The target is 28280_t:CDS:1, a protein from the fungal family Gigasporaceae, and the sequence here may be just one domain of it. The site is a mostly helical surface with a short loop, mixing hydrophobic and charged side chains.

Target sequence: MPKLLKQKCHLKKLESQKNKVQKIFKIITEFDHESLSKIHKILTDITNDTREEEMFQSIHEMPEPEKAKALLLFNSMRNPKGKHTNKIISPYLQKKALDFIKDPKNQIKKLKAENIELKSANRRLIRR

The binder is an antibody Fv, numbered sequentially along each chain rather than by an antibody scheme.

Starting design: VH: QVQLQESGPGLVKPSETLSLTCTVSGYSIGSFYRWNWIRQPFGKGLEWMGYISSFGRTNFNPSLKNRVTISRDTSKNQFSLKLSSVTAADTAVYYCARLEFLGEGDYWGQGTTVTVSS VL: DIQMTQSPSSLSASVGDRVTITCRASQDIDYYLNWYQQKPGKAPKLLIYYADNLQSGVPSRFSGSGSGTDYTFTISSLQPEDIATYFCQQSFSNPFTFGGGTKLEIK

All structures and binding changes are computed, and none has been confirmed by measurement. Each trial is compared with the reference, the best design so far, which is initially the starting design.

The first trial combines heavy Tyr27Phe, Ser54Ile and Phe101Tyr. Tyr27 grazes target Ile108 and Lys112, Ser54 grazes target Lys26 and Thr29, and Phe101 packs against target Thr29, His33 and Leu36. If the binder takes on these substitutions, its engagement will likely be greatly impaired. No reliable pose emerges. A hydroxyl may be unwelcome where Phe101 sits, but any of the changes could be responsible.

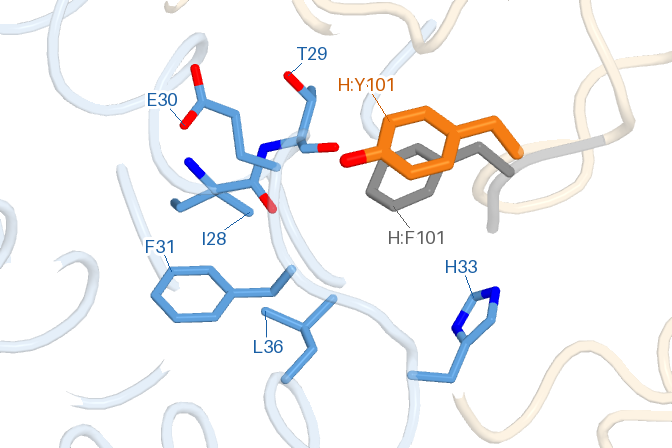
Heavy Phe101Tyr laid onto the reference pose near target Thr29, His33 and Leu36, with the old side chain gray, the new one orange and target residues blue. In every panel, a dashed line is a polar contact in that particular model; some don't hold up in repeat predictions, and the text doesn't count them.

Next come heavy Ser53Arg, heavy Leu102Tyr and light Tyr32Asp. Ser53 hydrogen-bonds to target Glu30, Leu102 lies against target His33, Leu36, Ile101 and Pro104, and Tyr32 also meets target His33. Predicted binding drops sharply, and the complex cannot be placed with confidence. Arginine could in principle pair with the glutamate, but may not fit a serine's space. The individual effects cannot be separated.

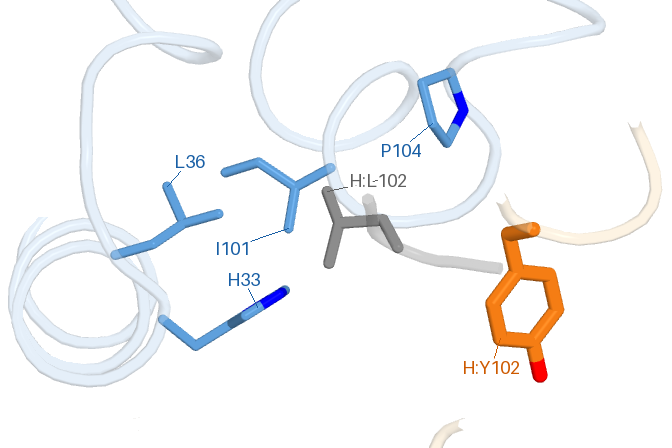
Heavy Leu102Tyr overlaid on the reference pose, with target His33, Leu36, Ile101 and Pro104.

Heavy Glu104Arg replaces a residue that rests on target Pro104 and Lys105 and hydrogen-bonds to that lysine's backbone. The variant is predicted to underperform the reference badly, and it has no dependable pose. A positive charge beside the lysine plausibly introduces repulsion.

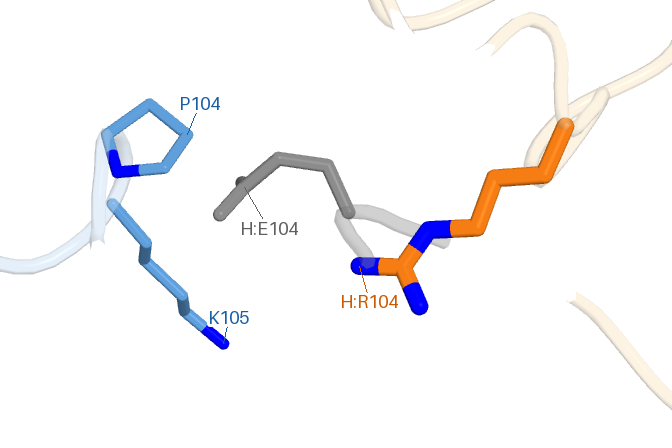
Heavy Glu104Arg overlaid on the reference pose, with target Pro104 and Lys105.

Light Phe96Tyr alters a residue with no steady target contact. Carrying it, the binder is about unchanged in predicted binding. The tyrosine only brushes target His33, apparently too little to matter, and the reference stays.

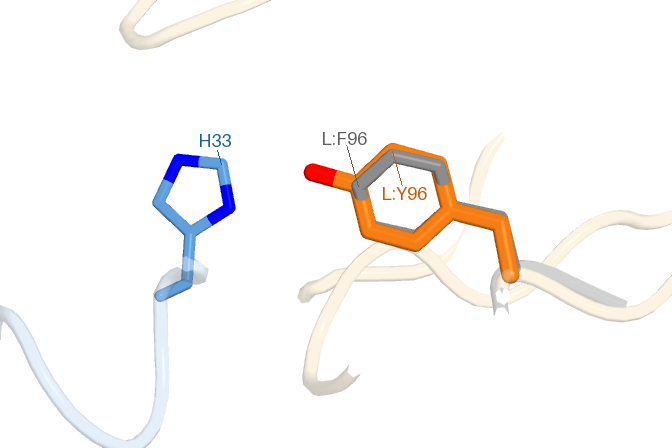
Light Phe96Tyr beside target His33.

Light Asn53Thr, in CDR-L2, also changes a residue that makes no lasting contact. If the binder takes it on, engagement will likely be much weaker. The modelled pose becomes uncertain, a result the contacts do not explain.

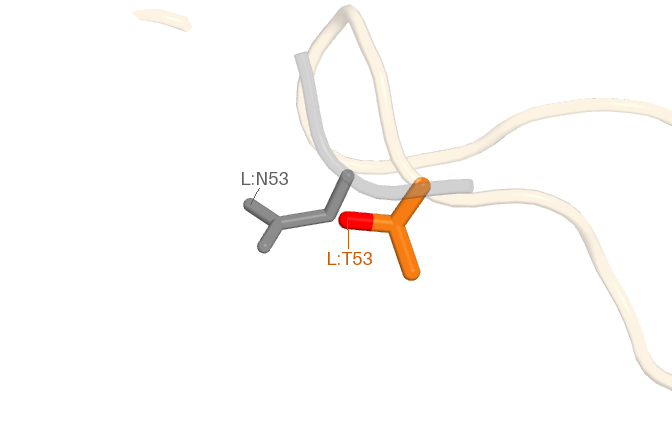
Light Asn53Thr, with no target residue close enough to draw.

The next trial pairs heavy Leu102Phe with light Phe92Tyr. Leu102 occupies the patch around target Leu36 and Ile101, while Phe92 packs on target His33 and Glu34 and bonds to them backbone to backbone. Computed binding falls steeply, with no trustworthy pose. A rigid ring may crowd the leucine's patch, though the light-chain change could also be at fault.

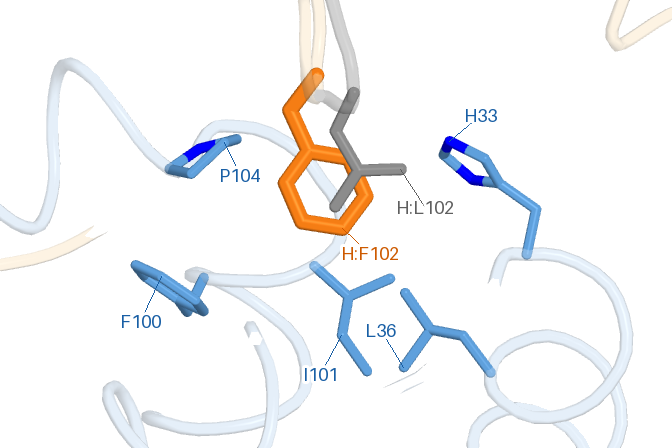
Heavy Leu102Phe overlaid on the reference pose, with target His33, Leu36, Phe100, Ile101 and Pro104.

Heavy Tyr27Asn and Leu102Ile change the tyrosine that skims target Ile108 and Lys112 and the leucine on that same patch. This pair is predicted to fall far short of the reference, and no convincing complex forms. The patch may need leucine's particular shape, or Tyr27 may support its own loop. Neither is tested alone.

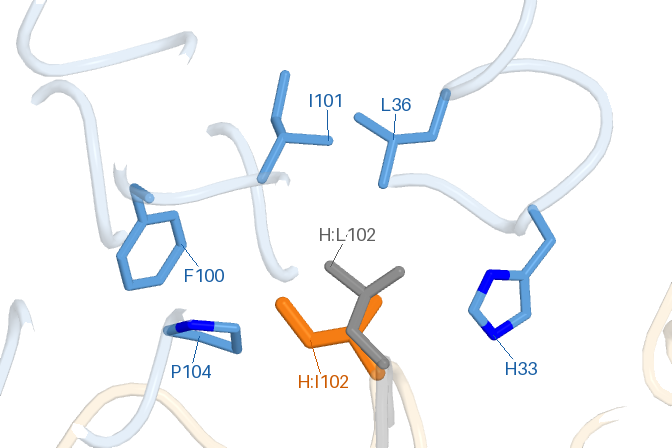
Heavy Leu102Ile overlaid on the reference pose, with target His33, Leu36, Phe100, Ile101 and Pro104.

Heavy Ser31Leu arrives with heavy Phe55Leu. Ser31 in CDR-H1 lightly touches target Lys26, and Phe55 in CDR-H2 covers target Lys23, Lys26, Ile27 and Glu30. Carrying both, the binder is improved in predicted binding and becomes the reference. Leu31 makes a backbone hydrogen bond to target Lys26, and Leu55 keeps the ring's packing except on target Lys23. Heavy Leu102 also gains a backbone bond to target His33, so the pair may help the whole binder seat better.

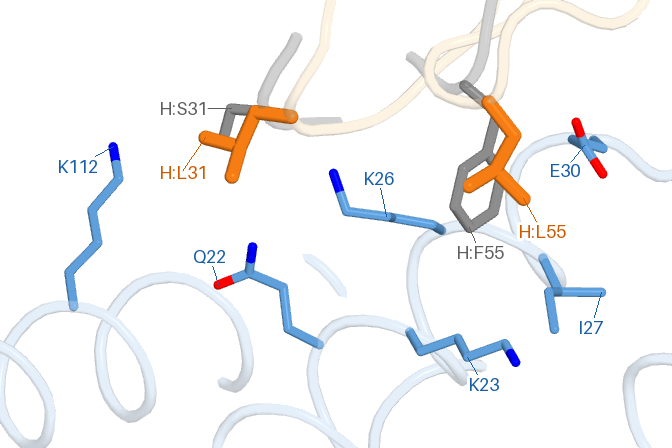
Heavy Phe55Leu and Ser31Leu, with target Gln22, Lys23, Lys26, Ile27, Glu30 and Lys112.

Heavy Phe101Met replaces the CDR-H3 ring lying on target Thr29, His33 and Leu36. With this substitution, engagement will likely be severely impaired. Of those partners, methionine keeps only Thr29. Heavy Leu31 and Tyr33 lose their backbone bonds to target Lys26 and Thr29, and heavy Phe32 leaves target Gln22. The flat ring probably braces the interface in a way a flexible chain cannot.

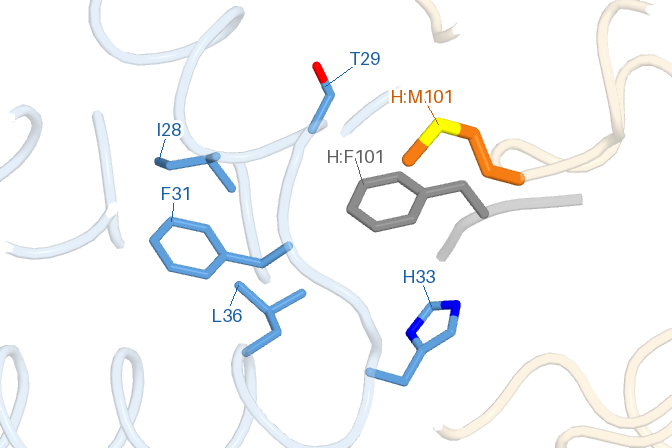
Heavy Phe101Met, with target Ile28, Thr29, Phe31, His33 and Leu36.

Heavy Phe32Arg and Tyr33Thr change neighboring aromatics. Phe32 packs against target Gln22, Phe25, Lys26 and Ile108, while Tyr33 covers target Thr29 and Ile108 and bonds to the threonine through its backbone. Predicted binding goes down a long way, and no pose is credible. Together the substitutions probably strip the cover from a hydrophobic surface.

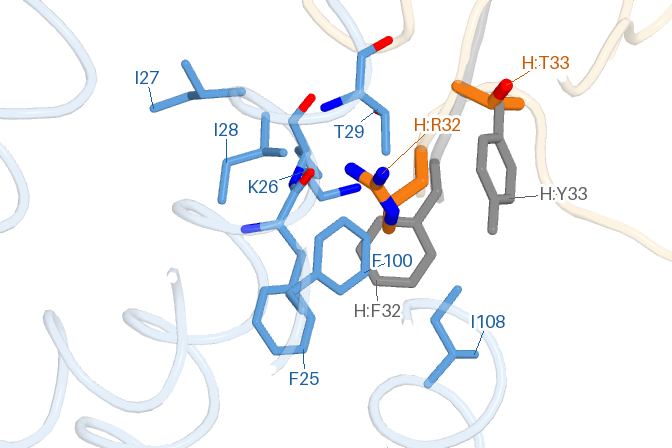
Heavy Phe32Arg and Tyr33Thr overlaid on the reference pose, with target Phe25, Lys26, Thr29 and Ile108.

Heavy Tyr33Trp changes only the tyrosine on target Thr29 and Ile108. It is predicted to outperform the reference and takes its place. Tryptophan keeps that packing and reaches target Pro104, although the backbone bond drops out. Heavy Phe101 adds contact with target Phe31 and Asp32, while heavy Leu102 stops packing on target His33. The broader ring likely fills the space between the target's helices more fully.

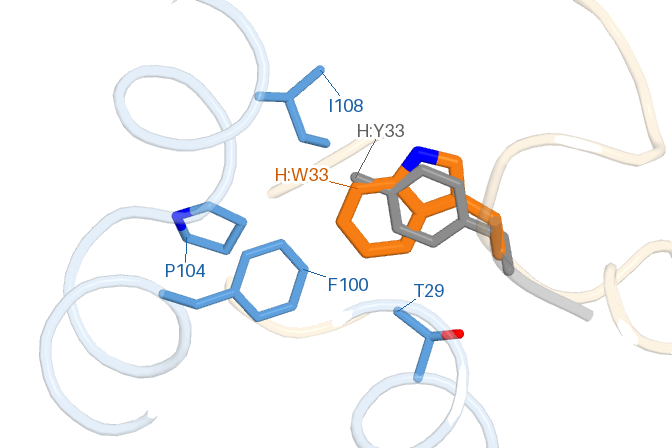
Heavy Tyr33Trp, with target Thr29, Phe100, Pro104 and Ile108.

Heavy Gly30Lys and Trp33Asn follow. Gly30 bonds through its backbone to target Lys26, and Trp33 spans target Thr29, Pro104 and Ile108. Carrying these, the binder is greatly weakened in predicted binding. Lys30 keeps the backbone bond, but Asn33 holds no steady contact. Heavy Leu31 loses its bond to target Lys26, and heavy Tyr51 and Ser53 loosen on target Glu30, despite some new packing elsewhere. Losing the large ring is the likelier cause, though the lysine may contribute.

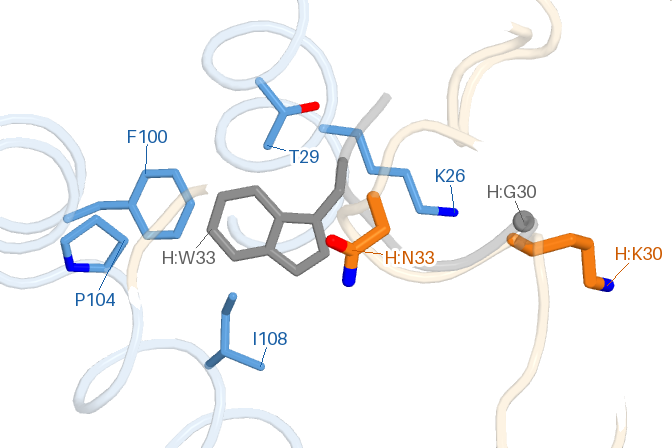
Heavy Trp33Asn and Gly30Lys, with target Lys26, Thr29, Phe100, Pro104 and Ile108.

Light Phe92Trp enlarges the CDR-L3 residue that packs on and bonds to target His33 and Glu34. If the binder takes it on, engagement will likely be preserved. Tryptophan retains those contacts and adds target Ser37, but the extra surface seems to offer little, and the reference stays.

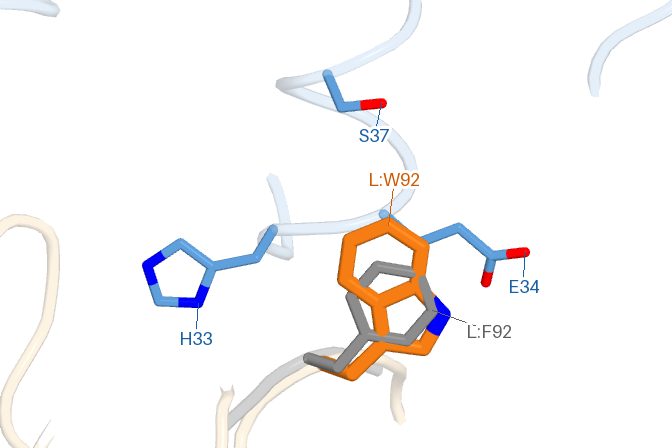
Light Phe92Trp, with target His33, Glu34 and Ser37.

Heavy Leu55Phe restores the original ring where leucine meets target Lys26, Ile27 and Glu30. Predicted binding goes down, so leucine stays. Phenylalanine touches the same residues, which suggests a difference in fit rather than reach. This reversal implies that Phe55Leu contributed to the earlier gain.

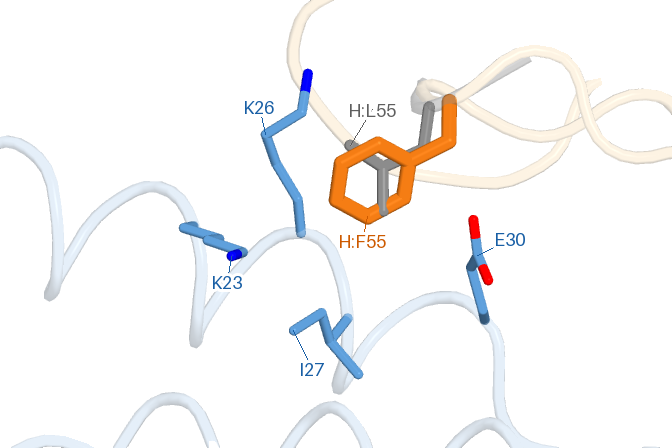
Heavy Leu55Phe, with target Lys23, Lys26, Ile27 and Glu30.

Another trial combines heavy Arg34Lys, light Ser93Arg and light Phe96Tyr. Arg34 bonds to the backbone of target Thr29 and Phe31 and packs on target Glu30. Ser93 hydrogen-bonds to target Glu34, and Phe96 has no steady partner. The set is predicted to outperform the reference and is kept. Lys34 preserves the arginine's contacts, Tyr96 remains unengaged, and Arg93 forms a salt bridge with target Glu34, while light Phe92 stops packing on target His33. The new charge pair is an appealing explanation, but no variant isolates it.

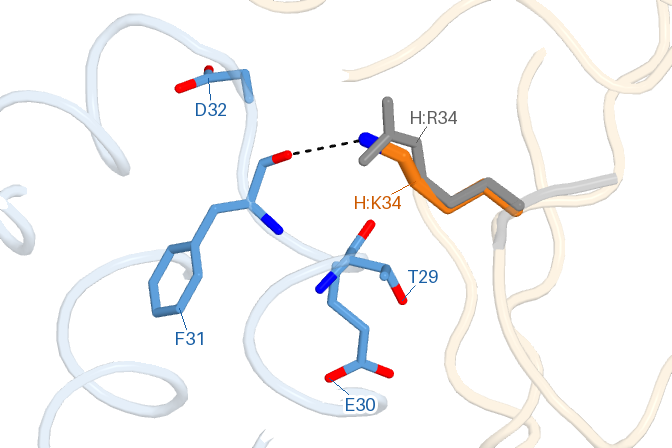
Heavy Arg34Lys, with target Thr29, Glu30, Phe31 and Asp32.

That design is the overall best, with a confidently modelled interface and predicted binding far better than the start. It carries heavy Ser31Leu, Tyr33Trp, Arg34Lys and Phe55Leu, plus light Ser93Arg and Phe96Tyr.

Final design: VH: QVQLQESGPGLVKPSETLSLTCTVSGYSIGLFWKWNWIRQPFGKGLEWMGYISSLGRTNFNPSLKNRVTISRDTSKNQFSLKLSSVTAADTAVYYCARLEFLGEGDYWGQGTTVTVSS VL: DIQMTQSPSSLSASVGDRVTITCRASQDIDYYLNWYQQKPGKAPKLLIYYADNLQSGVPSRFSGSGSGTDYTFTISSLQPEDIATYFCQQSFRNPYTFGGGTKLEIK

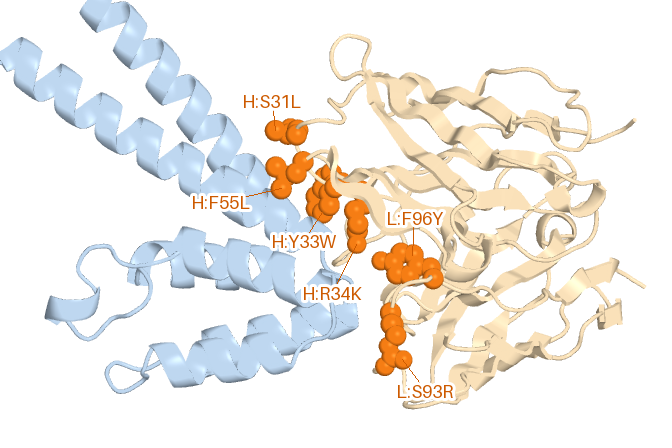
The whole final complex, with the target pale blue, the binder pale orange and side chains that differ from the start as orange spheres.

The predictions favor a binder that covers this target's hydrophobic surface with well-fitted side chains. Heavy Phe32 lies on target Phe25 and Ile108, heavy Trp33 reaches from target Thr29 to Pro104, and heavy Phe101 and Leu102 cover the area around target Leu36. Bigger is not always better, since leucine is preferred to phenylalanine at heavy 55 and tryptophan brings no clear gain at light 92.

The favored design also matches the target's charges. Heavy Arg57 and Ser53 meet target Glu30, light Arg93 meets target Glu34, and heavy Glu104 sits by target Lys105. Hydrogen bonds from heavy Lys34 and from the CDR-H1 and CDR-L3 backbones complete the fit. The predictions argue against arginine at heavy 104, methionine at heavy 101 and threonine at light 53. Less certainly, because those changes came in combination, they also discourage small polar residues at heavy 33 and replacing heavy Phe32 or Leu102.